Nanobody design against a Bacteroidales HTH araC/xylS-type domain-containing protein

Target sequence: MSTKQLYRKIKQYLGITPVEFIRQIRLRKAAQLLEQKKFTVSEVMYMVGFSSPGYFSKCFATQFGCTPRSFLERPEC

Starting nanobody, numbered sequentially like the target: QVQLVESGGGLVQAGGSLRLSCAASGSISKFVDAGWYRQAPGKQREVVATSYPFAYARYADSVKGRFTISRDNDKNTVDLQMNNLKPEDTADYYCRARKRIGIFSFEAYWGQGTQVTVSS

The predicted pose of the binder on its target:
Amino acid sequence: MSTKQLYRKIKQYLGITPVEFIRQIRLRKAAQLLEQKKFTVSEVMYMVGFSSPGYFSKCFATQFGCTPRSFLERPEC
Amino acid sequence: QVQLVESGGGLVQAGGSLRLSCAASGSISKFVDAGWYRQAPGKQREVVATSYPFAYARYADSVKGRFTISRDNDKNTVDLQMNNLKPEDTADYYCRARKRIGIFSFEAYWGQGTQVTVSS
């Protein structure tokens, strides 16, 4: 299966691009790292491959319904 | 408009199990999260468990290892399997779900609650 065929299948079945899918996996990892309570938000951001705090916060909130800081500090997020 | 209806509450002996179910009466696909809260008499409402996309779940420390949250997209339900129940788990249990309505704006929907009583 070619890379383009895989891309088309992911889009067809998931309704998102491979880039979007990978980003969602990275954000899920960020949530796991935040819950360990061992790292700052900034450290987690870099560990999962983001370099812009504003962009990271926006993407994280889109997926988890709260900012990374709120997720770290408040269990109701 | 989404309505959430809880079921499965009741009286159970300590060490027993219950399964709570939260059924959506409207479309629940694409919710940001869905979860369970509880409120014991004279106490503030607290989060018990939250289900997020991609099979991520958060649990209150007091229930980790005993409770399991699961979502069934085909049935539009969010269930809470409660094992090894303790008297301190006695509370009204509420289902909550959130829809995103803007970049940083969310609308929360709550059920009416189901009572769980754990006797010693």
């Amino acid at each position: 299966m070619s890379t383009k065929q895989l891309y088309r299948k992911i889009k067809q079945y998931l309704g998102i691009t491979p880039v979007e899918f990978i980003r969602q996996i990275r954000l899920r990892k960020a949530a796991q790292l935040l819950e360990q309570k061992k790292f700052t938000v900034s450290e987690v951001m870099y560990m999962v491959g983001f370099s812009s705090p504003g962009y990271f916060s926006k993407c994280f909130a889109t997926q988890f319904g709260c900012t990374p800081r709120s997720f770290l500090e408040r269990p109701e997020c | 408009q989404v309505q959430l209806v809880e079921s499965g509450g009741g009286l159970v002996q300590a060490g027993g199990s219950l399964r709570l179910s939260c059924a959506a009466s409207g479309s629940i696909s694409k919710f940001v999260d869905a979860g369970w809260y509880r409120q014991a008499p004279g106490k503030q409402r607290e989060v018990v468990a939250t289900s997020y996309p991609f099979a991520y779940a958060r649990y209150a420390d007091s229930v980790k290892g005993r409770f399991t949250i699961s979502r069934d997209n085909d049935k539009n339900t969010v269930d809470l399997q409660m094992n090894n129940l303790k008297p301190e788990d006695t509370a009204d249990y509420y289902c909550r779900a959130r829809k995103r309505i803007g970049i940083f704006s969310f609308e929360a929907y709550w059920g009416q609650g189901t009572q769980v009583t754990v006797s010693s």

All structures and binding effects described here are predictions, not measurements.

1. Does Y56K improve predicted binding over the starting design? The binder's Y56, in CDR2, rests against target R28, A31, Q32, E35 and F64, hydrogen-bonding to E35 and the A31 backbone. Result: No, predicted binding declines sharply, and no reliable pose emerges. Lysine could pair with E35, but probably cannot replace a broad ring touching five residues.

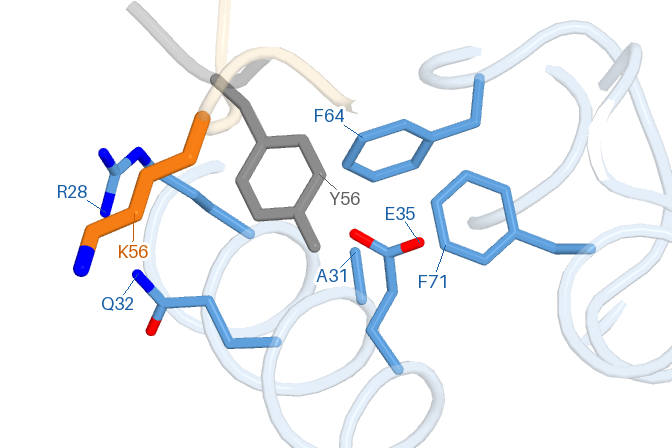
Y56K overlaid on the earlier pose near target R28, E35 and F64, with the old side chain gray, the new one orange and target residues blue. Dashes in these pictures mark polar contacts in a single prediction; a bond that most other predictions lack is treated as absent in the text.

2. Is binding diminished by Y52E+I103P? In CDR2, Y52 contacts target F64, F71 and C77 and hydrogen-bonds to the C77 backbone; in CDR3, I103 touches target K58. Result: Yes, predicted binding is greatly diminished, with no dependable pose. A charge beside two phenylalanines may be costly, and proline may distort CDR3; their effects cannot be separated.

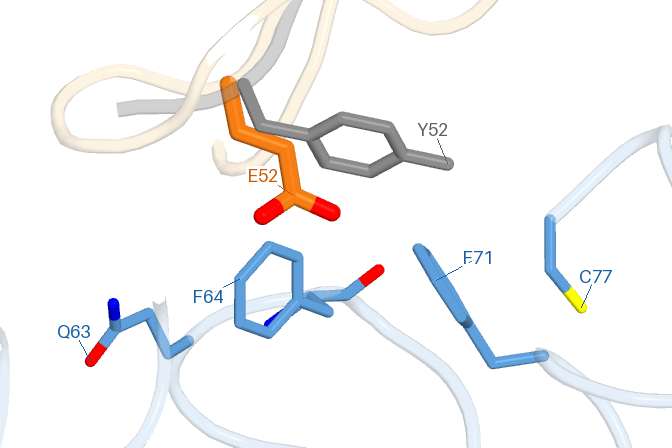
Y52E overlaid on the earlier pose near target F64, F71 and C77.

3. What happens when the binder carries R100Q? R100, in CDR3, leans on target T62 and hydrogen-bonds to its backbone. Result: Binding is predicted to improve, making this variant the current lead. Q100 still touches T62 but hydrogen-bonds to its side chain. Binder V32 gains contact with target Q63 and G65, and binder F104 with T67, while binder R98 loses its bond to the F64 backbone. A shorter, neutral side chain may let the loops settle closer.

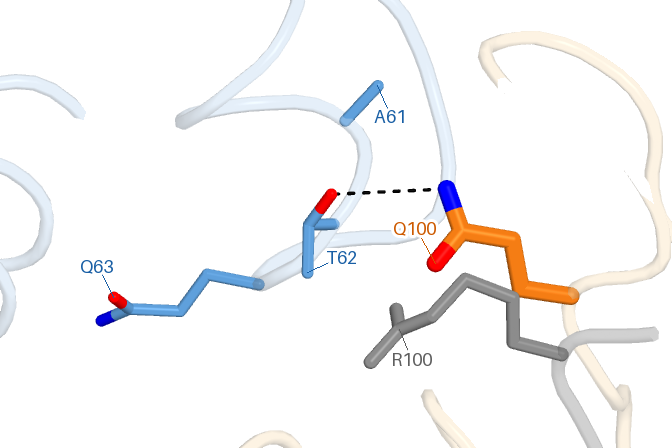
R100Q beside target A61, T62 and Q63.

4. Does Y52L+Y56H favour or disfavour binding? Y52 lies against target F64 and F71 and bonds to the C77 backbone, while Y56 spans target R28, A31, Q32, E35, F64 and F71. Result: It strongly disfavours binding in the prediction, leaving the pose uncertain. Both replacements are smaller and lack tyrosine's hydroxyl, so packing and hydrogen bonds may suffer together.

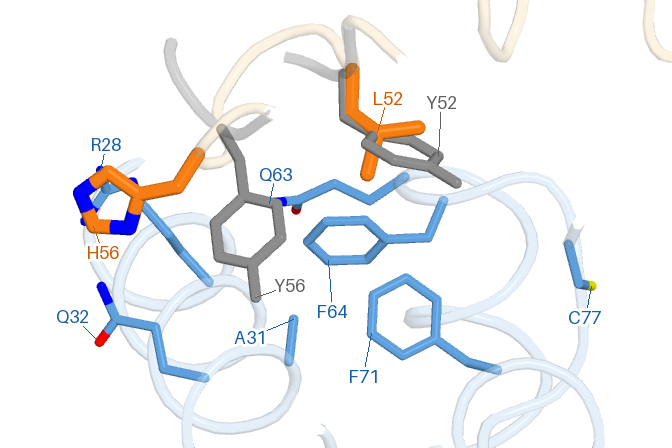
Y52L+Y56H overlaid on the earlier pose near target R28, Q32, F64 and F71.

5. Is R96F worth pursuing? The binder's R96, at the base of CDR3, only grazes target E76. Result: No, it is predicted to bind far worse, and cannot be placed with confidence. So faint a contact does not explain the loss. Arginine may offer a useful charge near E76, or support the binder's own loop.

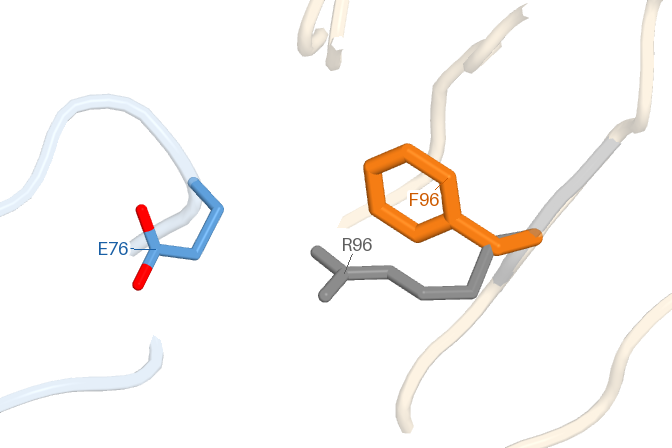
R96F overlaid on the earlier pose near target E76.

6. Does P53V+R96N improve on the current lead? P53, in CDR2, brushes target Q63, and R96 brushes target E76. Result: No, predicted binding falls steeply, without a reliable pose. A second failure involving R96 suggests that arginine matters there, although losing proline could also loosen the loop carrying Y52 and Y56.

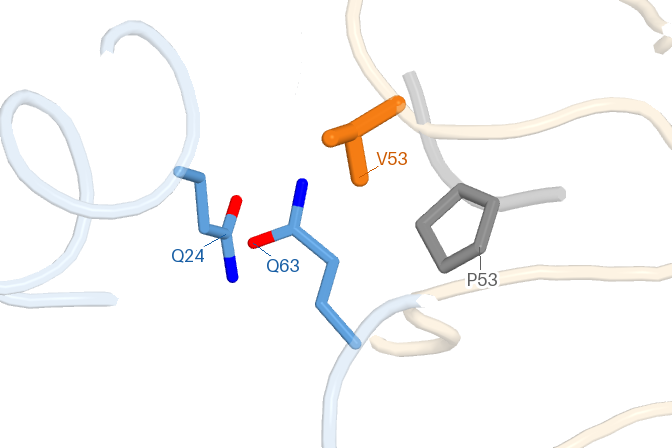
P53V near target Q24 and Q63.

7. Is binding diminished by D33S+A57L? D33, in CDR1, makes marginal contact with target F64, and A57, in CDR2, has no stable target contact. Result: No, predicted binding is enhanced, and this variant, which retains R100Q, becomes the current lead. Neither new residue holds a steady contact. However, binder R96 gains a hydrogen bond to the target E76 backbone and Y52 regains packing on C77, while R98 stops packing on G65. The benefit seems indirect, perhaps from removing a charge near F64, but neither replacement is tested alone.

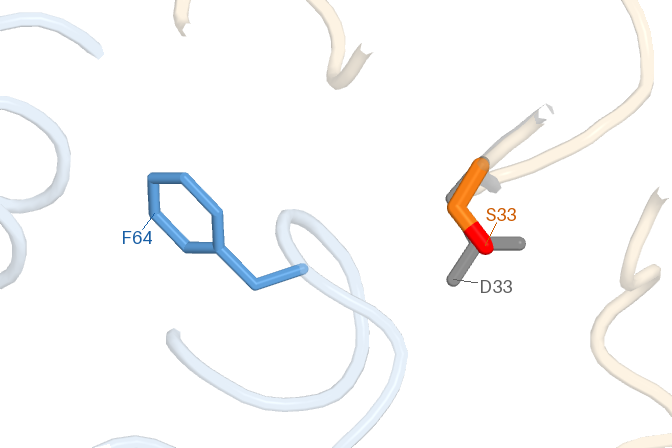
D33S near target F64.

8. What happens with Y52H+F54L? Y52 contacts target F64, F71 and C77, with a hydrogen bond to the last. F54, also in CDR2, touches target Q24 and Q63, and its backbone bonds to R28. Result: Predicted binding deteriorates. H52 reaches only F64. L54 keeps the backbone bond and contacts Q24, I25 and R28, while binder Y56 loses a bond to the target Q32 backbone. The shorter reach of histidine is a plausible cause, though leucine may contribute.

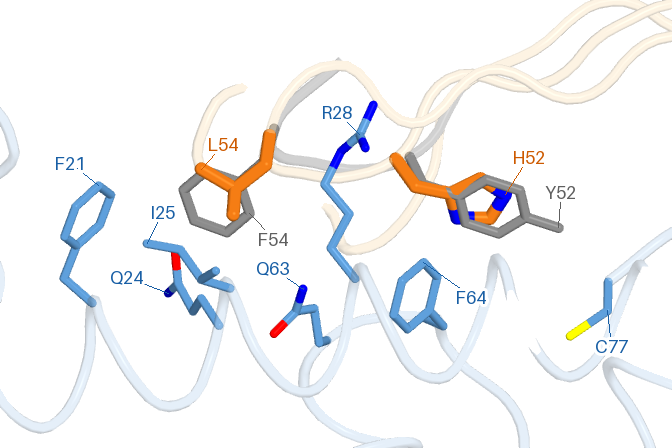
Y52H+F54L near target Q24, I25, R28, F64 and C77.

9. Does A55G favour or disfavour binding? The backbone of A55, in CDR2, hydrogen-bonds to target R28. Result: It does neither in the prediction, so the current lead stands. G55 only skims R28, and binder Y56 loses its bond to the target Q32 backbone. Those two hydrogen bonds appear dispensable here.

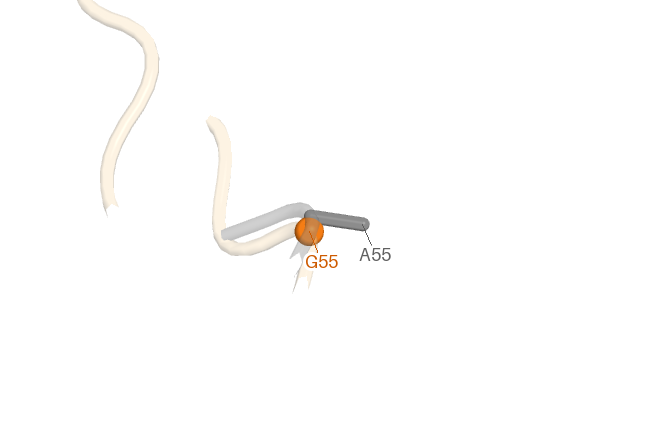
A55G, with no target residue close enough to be drawn.

10. Is F106N worth pursuing? F106, in CDR3, covers target A61 and G65. Result: No, it is predicted to bind worse. N106 hydrogen-bonds to the target T62 backbone and the pose shifts. Binder Y52 and P53 gain contacts, but V32 leaves target G65 and framework Y37 leaves target E76. Alanine and glycine offer a shallow surface that probably suits a flat ring better than a small amide.

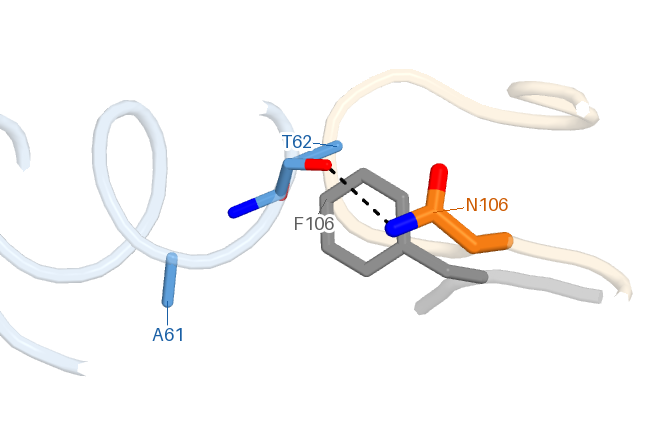
F106N near target A61 and T62, with the old binder overlaid on the new pose.

11. Does F54N+F104G improve on the current lead? F54 touches target Q24 and Q63, with its backbone bonded to R28; F104, in CDR3, spreads across target S57, K58, A61 and T67. Result: No, predicted binding declines. N54 keeps the R28 bond and adds hydrogen bonds to both glutamines, but G104 makes no lasting contact. Binder Q100 also releases target T62, and Y56 loses its Q32 backbone bond. The new polar contacts apparently cannot offset the lost packing.

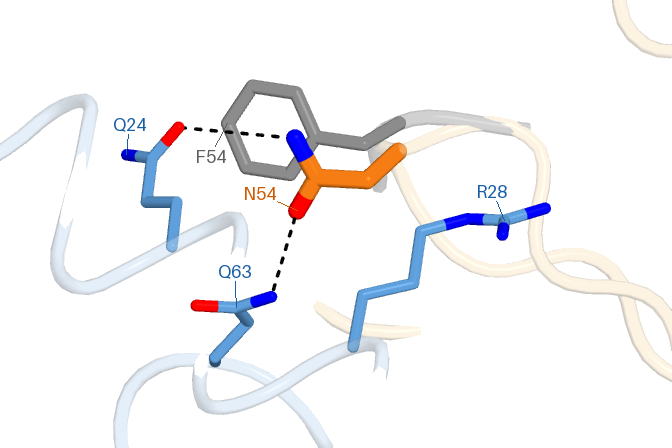
F54N near target Q24, R28 and Q63.

12. Is binding diminished by F54N+K99E? F54 again starts against target Q24, Q63 and R28, while K99, in CDR3, has no persistent target contact. Result: Yes, predicted binding is diminished. N54 hydrogen-bonds to Q24 and, through its backbone, R28; E99 stays unengaged. This second loss with F54N suggests a preference for the ring, but the charge reversal could matter too.

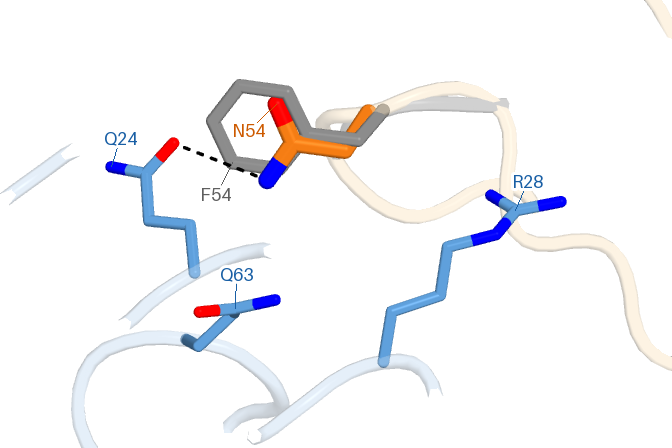
F54N beside target Q24, R28 and Q63.

13. What happens with K30R? K30, in CDR1, has no regular contact with the target. Result: Predicted binding stays level, and the replacement is not kept. R30 is equally uninvolved, as might be expected when the charge is conserved outside the interface.

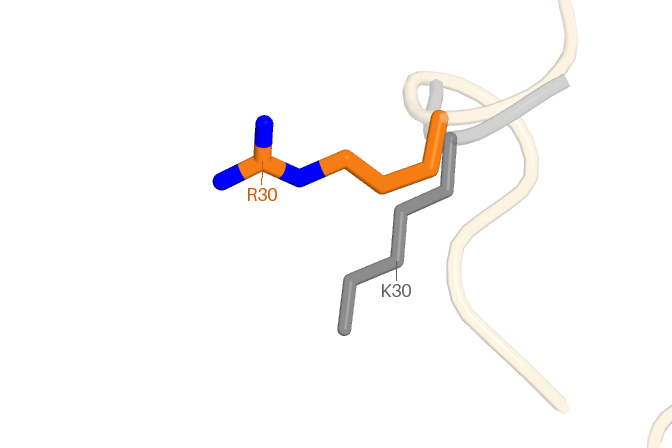
K30R, with no target residue near enough to be shown.

14. Does Y52V+I103V favour or disfavour binding? Y52 nestles against target F64, F71 and C77, bonding to the C77 backbone, and I103 touches target K58. Result: It heavily disfavours predicted binding, and no convincing pose is found. The change at 103 removes just one carbon, so the likelier cause is V52, which lacks both the ring and the hydroxyl.

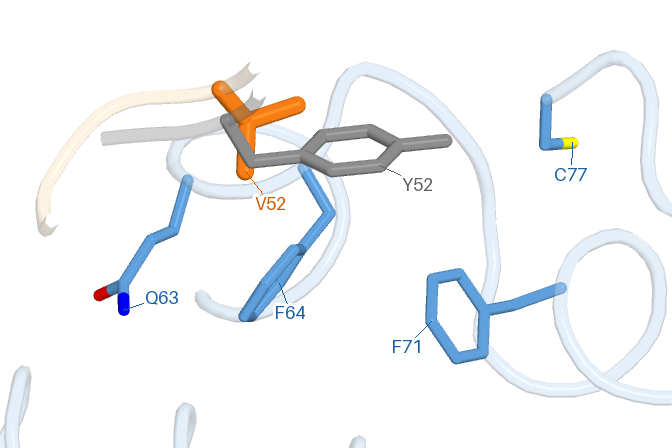
Y52V near target F64, F71 and C77.

15. Is R98H+F104G worth pursuing? R98, in CDR3, hydrogen-bonds to the target G65 backbone, and F104 lies over target S57, K58, A61 and T67. Result: No, it is predicted to bind much worse, with an unresolved pose. Variant 11 keeps a pose despite F104G, which suggests that losing arginine's long reach adds to the damage, though R98H is not isolated.

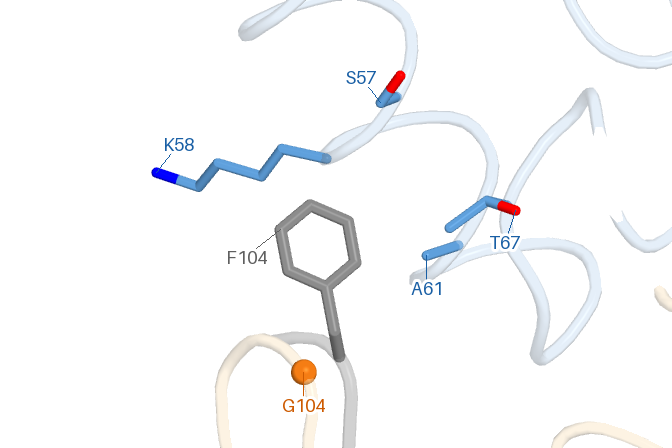
F104G overlaid on the earlier pose near target S57, K58, A61 and T67.

16. Does I103A improve on the current lead? I103, in CDR3, rests on target K58. Result: No, predicted binding is on a par, and the lead is unchanged. A103 leaves K58 and just brushes target A61. Bulk seems unnecessary here, which points further toward Y52 in variants 2 and 14, although proline may cause its own trouble.

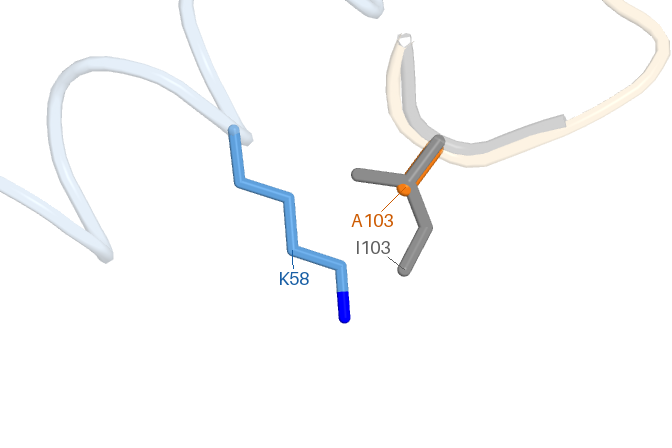
I103A near target K58.

The best design overall is variant 7, carrying D33S+A57L+R100Q. It is predicted to bind far better than the start, with moderate confidence in the modelled interface.

Final sequence: QVQLVESGGGLVQAGGSLRLSCAASGSISKFVSAGWYRQAPGKQREVVATSYPFAYLRYADSVKGRFTISRDNDKNTVDLQMNNLKPEDTADYYCRARKQIGIFSFEAYWGQGTQVTVSS

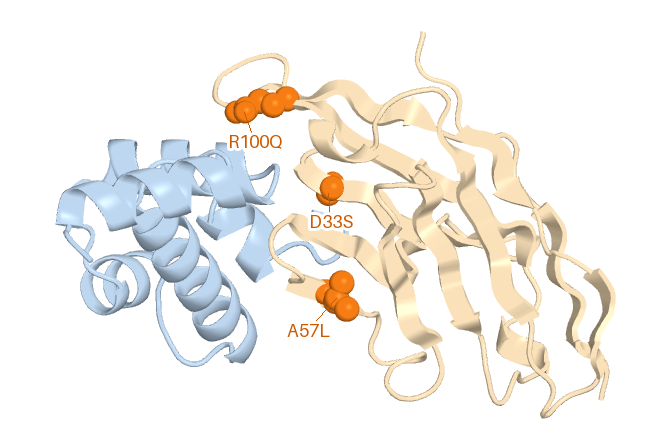
The final complex, with the target pale blue, the binder pale orange and side chains that differ from the start as orange spheres.

For this target, the predictions favour aromatic packing supported by hydrogen bonds. In CDR2, they favour tyrosine at 52, against target F64, F71 and C77, and at 56, against the target helix from R28 to E35. In CDR3, they favour phenylalanine at 106 over target A61 and G65, and neutral glutamine at 100 beside target T62. Binder F54 and F104 also seem useful, though they are only replaced in combinations.

Binder R96 and R98, which reach the target backbone at E76 and G65, appear worth keeping, as does the S33 and L57 pair. Binder R58 forms a salt bridge with target E35, and framework Y37 and V47 meet target E76, but these three are untested. Binder positions 30, 55 and 103 tolerate K30R, A55G and I103A without predicted gain. The predictions argue against shrinking the interface rings, putting a charge in place of either CDR2 tyrosine, or trading broad packing for a small polar side chain, even one that makes a new hydrogen bond.